Scientist: The site on our target, an anticodon-binding domain-containing protein from Verrucomicrobiota, mixes charged side chains with exposed hydrophobic ones. How does a nanobody cover such a surface when stripping water from a charge is so costly?

The target is: MFSPRFRIEHYAGNFPLWLAPDQVRVITLNDDEALINYAKPIVAELRANMVRVDADYSATPFKAKISNAEQLRIHTMLVIGGRDMEAGQVSVRLHHGGPQGAKPKAEVVAEILAAIKERRA

The starting nanobody is: QVQLVESGGGMVQPGGSLRLSCAASGFTLSTGDTDWVRRAPGKGPEWVSTIRAKGGRTDYADSVKGRFTISRDNAKNTLYLQMNSLKPEDTALYYCAKEDFSSRDYTEYWGQGTQVTVSS

Modelled complex:
């Protein structure tokens, strides 16, 4: 019943988080090993909780990473820069809502899991 | 206060050239990466080019490689985009942009945009 074609028509390609084919992408500012090492546990935790998550740790310019994720309609982007890492935070960006600011990483993970569990729109 | 002001847009025939400018105030362009991004009618933002803070490394979207050149004049605190061999698909509102990665709140700064129209 919920074929990919049906889901695209119903939501016009703007899926809620729980239904999105690509739920979360973790994006580092650059390819600094410290940023990547900070990001990997976040990806692992989301993946362990059955979130469809991937990562972009490449040396590609940051705006290009964001443009790619937007073109792919990734629902939630978790952006990690040096100051985010130093503060224990991630910067959240929503495809449909844009930048949401920096939040403690545990809070962000909990919010993502809750939104999926509650099937929020 | 941070401000980015684009200029240099206009109407041009296919195969023509334009040079866009982005004057920055309230910050120094060379302290961070700066970008050109465009929005065609009814489409989302498309990254065009980036110039890095250090070393001035440049990167381009595949769709503009070999035709567009990004540059920065640090003395004038101005970003440029030289656009050659323009095509109708280059028609868009062109923005310069800067990201503030150093604050606790991720912040983007955008200009108001300058319109480029490529048509016969």
């Amino acid at each position: 019943m919920f074929s990919p074609r049906f889901r695209i028509e119903h939501y016009a390609g703007n899926f809620p988080l729980w239904l999105a084919p690509d739920q979360v992408r973790v994006i580092t500012l650059n390819d600094d090993e410290a940023l990547i090492n900070y990001a990997k546990p976040i990806v692992a935790e989301l993946r362990a909780n059955m979130v469809r998550v991937d990562a972009d740790y490449s040396a590609t310019p940051f705006k290009a990473k964001i443009s790619n994720a937007e073109q792919l309609r990734i629902h939630t982007m978790l952006v990690i820069g040096g100051r985010d890492m130093e503060a224990g935070q991630v910067s959240v960006r929503l495809h449909h809502g844009g930048p949401q600011g920096a939040k403690p990483k545990a809070e962000v993970v909990a919010e993502i899991l809750a939104a999926i569990k509650e099937r929020r729109a | 206060q941070v401000q980015l002001v684009e200029s240099g847009g206009g109407m041009v025939q296919p195969g023509g050239s334009l040079r866009l400018s982005c004057a920055a105030s309230g910050f120094t362009l060379s302290t961070g990466d700066t970008d050109w991004v465009r929005r065609a009618p009814g489409k989302g933002p498309e990254w065009v080019s980036t110039i890095r803070a250090k070393g001035g490394r440049t990167d381009y979207a595949d769709s503009v490689k070999g035709r567009f050149t990004i540059s920065r004049d640090n003395a004038k605190n101005t970003l440029y985009l030289q656009m050659n061999s323009l095509k109708p698909e280059d028609t868009a509102l062109y923005y310069c942009a800067k990201e503030d990665f150093s604050s606790r709140d991720y912040t983007e700064y955008w200009g108001q945009g300058t319109q480029v129209t490529v048509s016969s």

Colleague: Every structure and binding effect here is computed, and none is measured. All changes are in the nanobody, and numbering is sequential along each chain rather than by an antibody scheme.

Scientist: With the starting design as the reference, what does E108M in CDR3 do?

Colleague: It is predicted to impair binding greatly. E108 forms salt bridges with target K63 and R93. Neutral methionine cannot, which may be why the mutant has no reliable placement on the target.

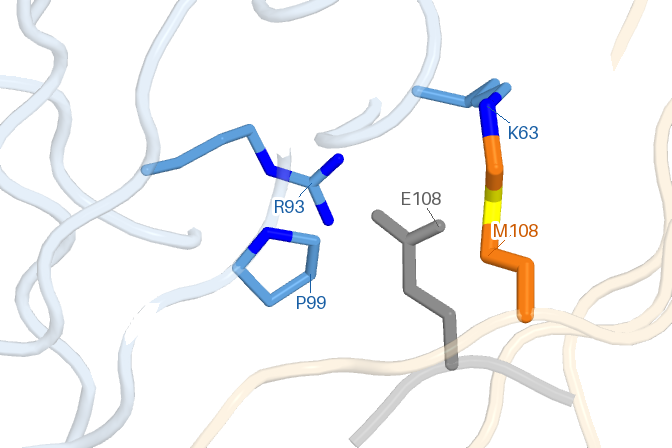
E108M is shown near target K63, R93 and P99, with the old side chain gray, the new one orange and target residues blue. Here and below, any dashes link polar atoms that lie close in one sampled model; the description keeps to bonds found in a majority of the models.

Scientist: And Y106F, in the same loop?

Colleague: Expected affinity is about the same, so the reference stays. Tyrosine rests against target F62 and P99; phenylalanine keeps those contacts and adds V79 and S91. The hydroxyl seems dispensable here.

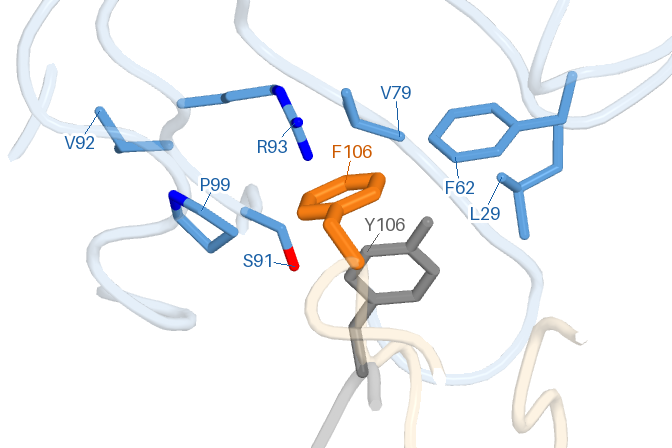
Y106F is shown among target residues including F62, V79, S91 and P99.

Scientist: What about T50M in CDR2?

Colleague: That mutant is a far poorer predicted binder. T50 sits against target P61, and with methionine no dependable complex emerges. The longer side chain may not fit beside the proline.

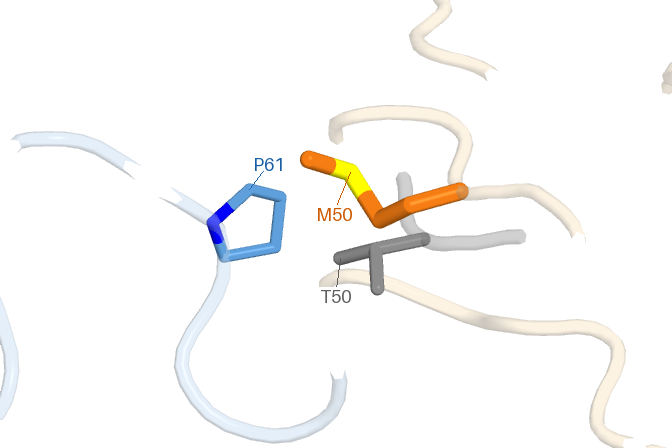
T50M is shown beside target P61.

Scientist: How does E108R fare?

Colleague: It is expected to reduce affinity sharply, and its docking is uncertain. Arginine puts a positive charge where glutamate pairs with target K63 and R93, so repulsion is plausible.

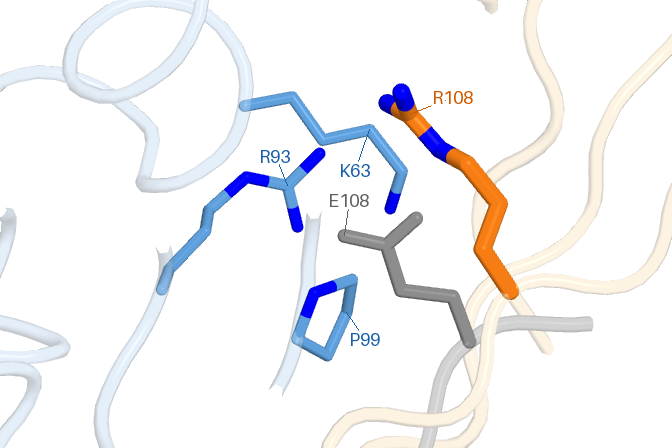
E108R is shown with target K63, R93 and P99.

Scientist: Suppose D35Y in CDR1 comes with Y106I?

Colleague: Together they are predicted to impair binding severely. In the reference, D35 touches target K63, and Y106 lies against target F62 and P99. The mutant has no trustworthy pose, and either change could be responsible.

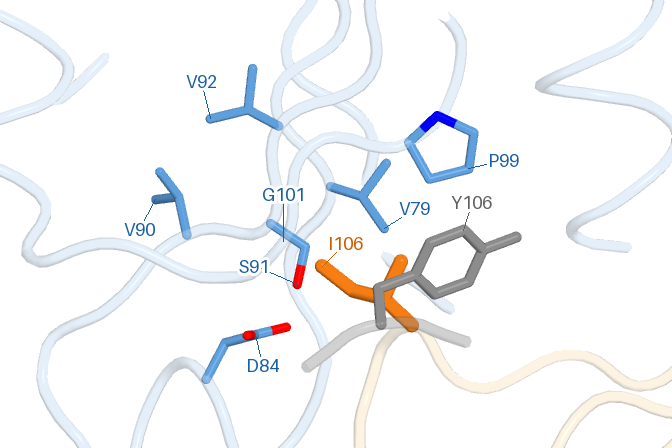
Y106I is overlaid on the reference pose near target V79, D84, S91 and P99.

Scientist: And D35T by itself?

Colleague: It is a much poorer predicted binder, with no settled position on the target. Threonine removes a negative charge beside target K63 and adds a branch near the backbone; either might matter.

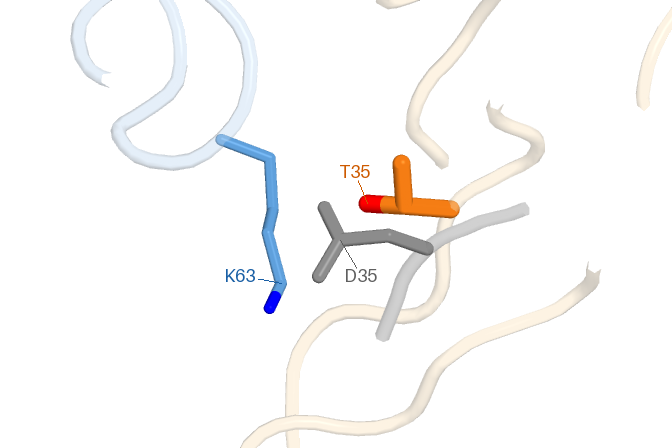
D35T is shown beside target K63.

Scientist: What happens with E99R in CDR3?

Colleague: A large reduction in affinity is expected. E99 contacts target F62 and forms a salt bridge with K63. The mutant cannot be placed reliably, perhaps because arginine is bulkier and repels that lysine.

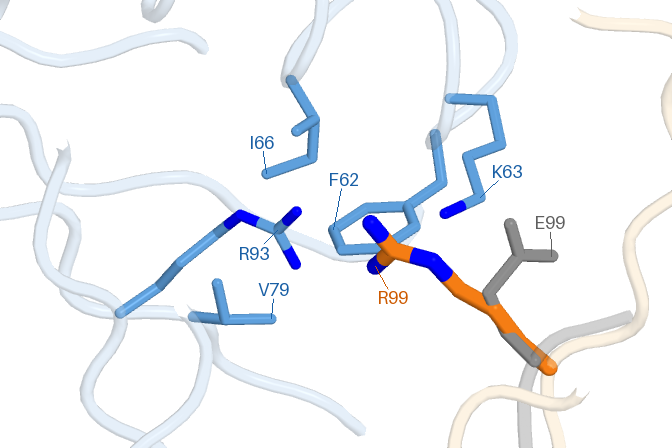
E99R is overlaid on the reference pose near target F62, K63 and R93.

Scientist: How about F101V, also in CDR3?

Colleague: Predicted binding is essentially unchanged, and the change is not kept. The ring meets target L29 and F62, whereas valine makes no lasting contact. That packing apparently contributes little in this design.

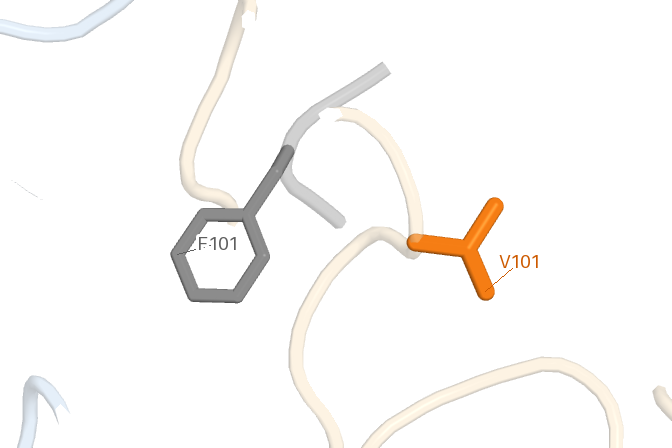
F101V is shown with no target residue close enough to draw.

Scientist: What does D35E do?

Colleague: It is predicted to impair binding heavily. The contact with target K63 gives way to an uncertain pose even though the charge is preserved, suggesting little room for an extra methylene group.

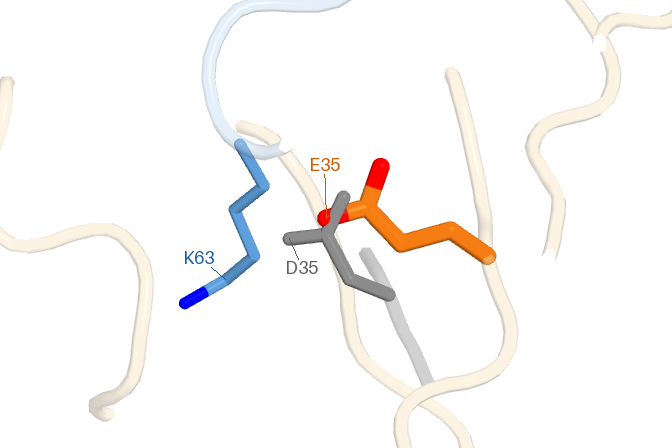
D35E is shown next to target K63.

Scientist: And E108D?

Colleague: It is expected to enhance affinity greatly, and this mutant becomes the reference. The shorter acid keeps the salt bridge to target K63 but loses the one to R93. Binder E99 also loses its bridge to K63, while binder Y106 gains packing against target V79 and D84 and a hydrogen bond to D84. The benefit may come from the loop resettling.

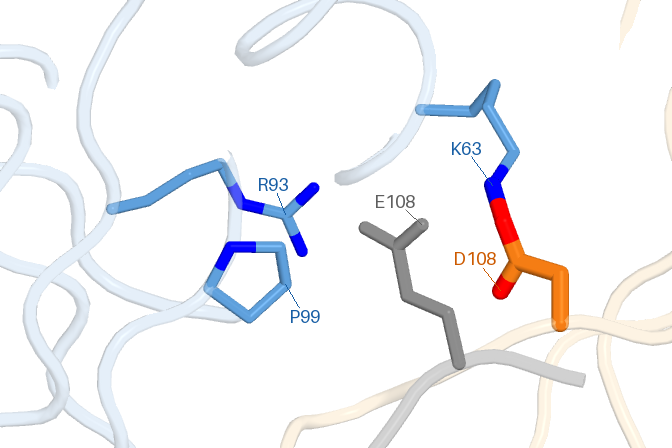
E108D is shown with target K63, R93 and P99.

Scientist: From there, what about D105S in CDR3?

Colleague: It leaves predicted binding about level, so the reference stands. Aspartate leans on target P99, which serine only grazes, and framework W47 loses a backbone hydrogen bond to target S67. Neither contact appears decisive.

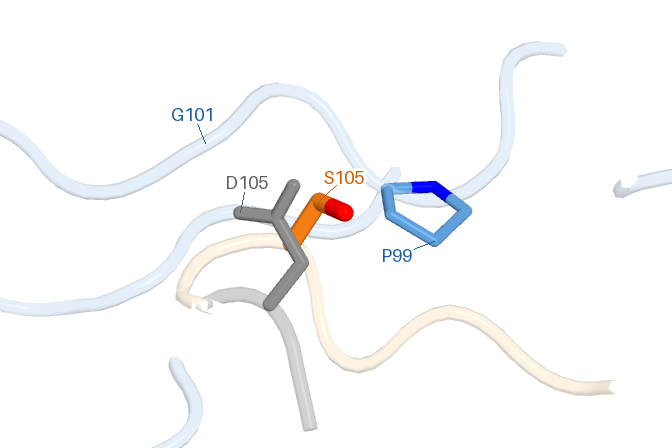
D105S is shown near target P99 and G101.

Scientist: And E99D together with D105S?

Colleague: This mutant is a better predicted binder, and both changes enter the reference. Where E99 only touches target K63, D99 forms a salt bridge with it and meets F62. S105 brushes target P99 and G101. Binder D108 regains its bridge to target R93 and framework P45 reaches target E70, though W47 again loses its bond to target S67. Since D105S alone is neutral, E99D probably supplies the gain, at least alongside serine.

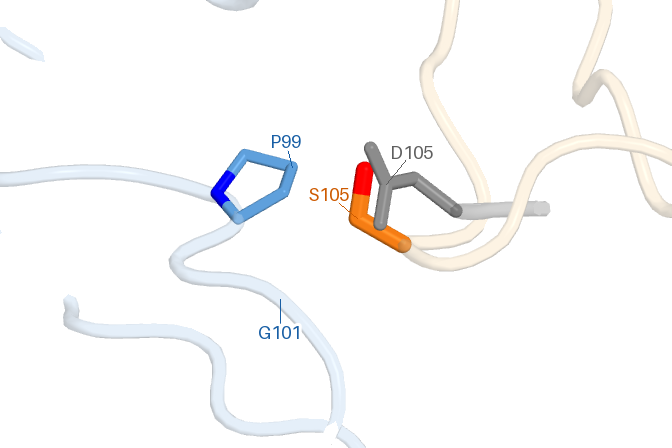
D105S, from the double mutant, is shown near target P99 and G101.

Scientist: What follows from S105F?

Colleague: Affinity is expected to fall steeply. Phenylalanine trades serine's light contacts for packing against target Q100 and G101, while binder D99 loses touch with target F62. The bulky ring may displace the loop.

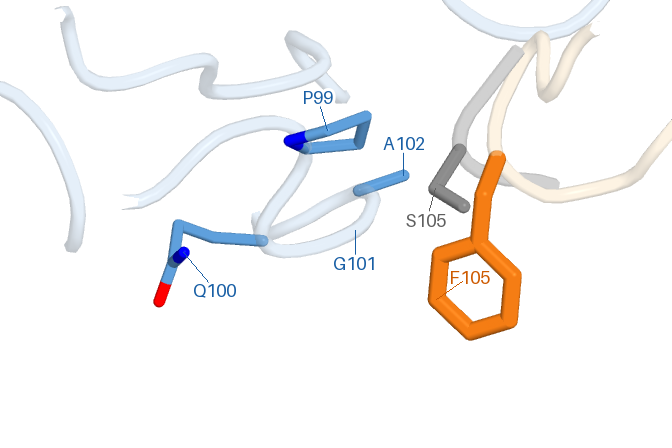
S105F is shown with target P99, Q100, G101 and A102.

Scientist: How does D99L compare?

Colleague: It is a far poorer predicted binder. Leucine still meets target F62 but cannot form the salt bridge with K63, the likely cause. Other contacts shift too: binder F101 leaves target F62, and binder P45 exchanges target E70 and Q71 for S67.

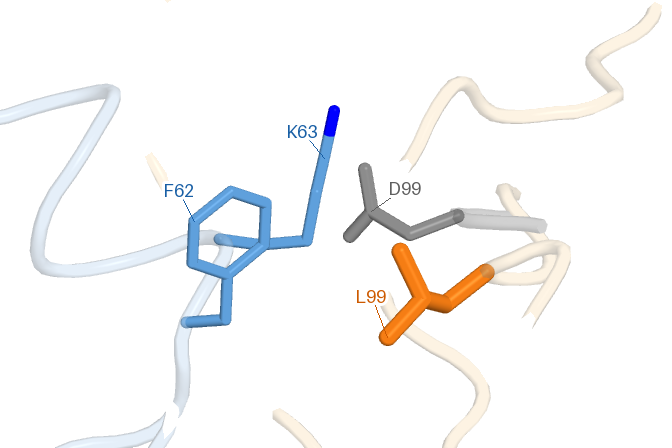
D99L is shown beside target F62 and K63.

Scientist: What about D35P with S102W in CDR3?

Colleague: The pair is predicted to impair binding greatly. D35 contacts target K63 and S102 makes a backbone hydrogen bond to target R83, but the mutant has no convincing docking. Proline could distort the backbone or tryptophan could crowd the loop; their effects cannot be separated.

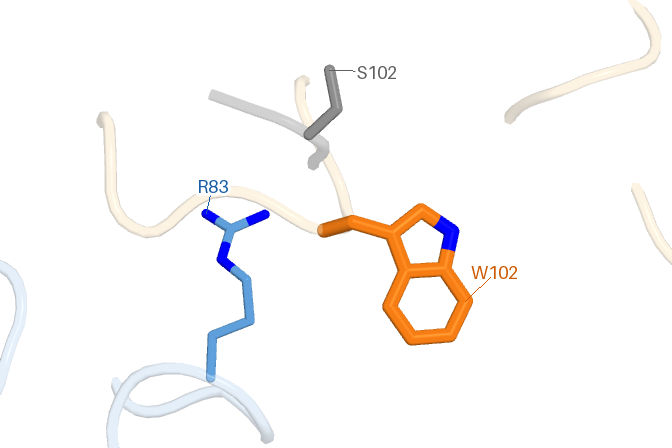
S102W is overlaid on the reference pose near target R83.

Scientist: And D108E?

Colleague: It is predicted to improve binding, and it is carried into the reference. Glutamate keeps the salt bridges to target K63 and R93 and adds contact with P99. Aspartate is favored here when the binder has E99 and D105, so the preferred length seems to depend on the neighbors, plausibly because binder positions 99 and 108 share the same lysine.

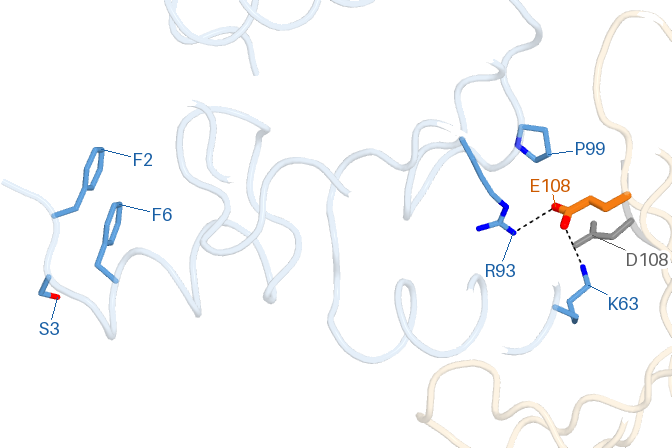
D108E is shown among target residues including K63, R93 and P99.

Scientist: What do D35S and S102D do together?

Colleague: Expected affinity hardly moves, so neither is kept. S35 still touches target K63, and D102 retains the backbone hydrogen bond to target R83. Small size may matter more than charge at binder position 35, though the changes could offset each other.

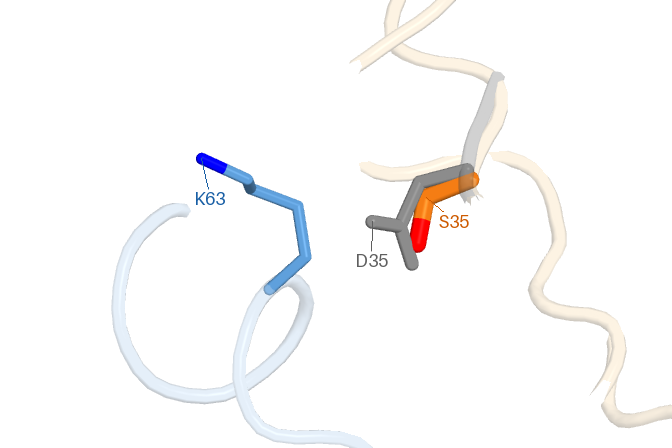
D35S is shown beside target K63.

Scientist: Which design comes out best overall?

Colleague: The one with E99D and D105S, and with position 108 back at glutamate. It is a far better predicted binder than the start, with a confidently modelled interface.

Its sequence is: QVQLVESGGGMVQPGGSLRLSCAASGFTLSTGDTDWVRRAPGKGPEWVSTIRAKGGRTDYADSVKGRFTISRDNAKNTLYLQMNSLKPEDTALYYCAKDDFSSRSYTEYWGQGTQVTVSS

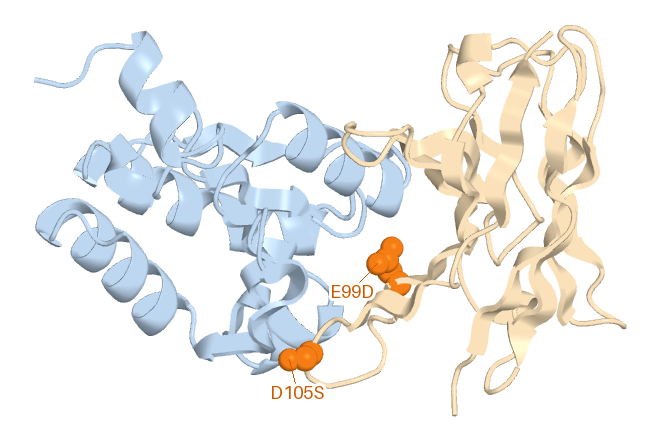
The final complex is shown with the target pale blue, the binder pale orange and the side chains from E99D and D105S as orange spheres.

Scientist: So what does this target want from a binder?

Colleague: The predictions favor acids at binder positions 99 and 108, both pairing with target K63 and the latter also with R93. One short and one long acid appear to work best, particularly D99 with E108. Binder position 35, beside that lysine, seems to need a small residue such as aspartate or perhaps serine.

Around this charged center, binder W47, T50, R52 and D59 enclose target P61, and an aromatic ring at binder position 106 covers target F62 and P99. Binder position 101 looks more forgiving. The predictions argue against hydrophobic or positive replacements for the acids at 99 and 108, longer or beta-branched residues at 35, methionine at 50, and a bulky ring at 105.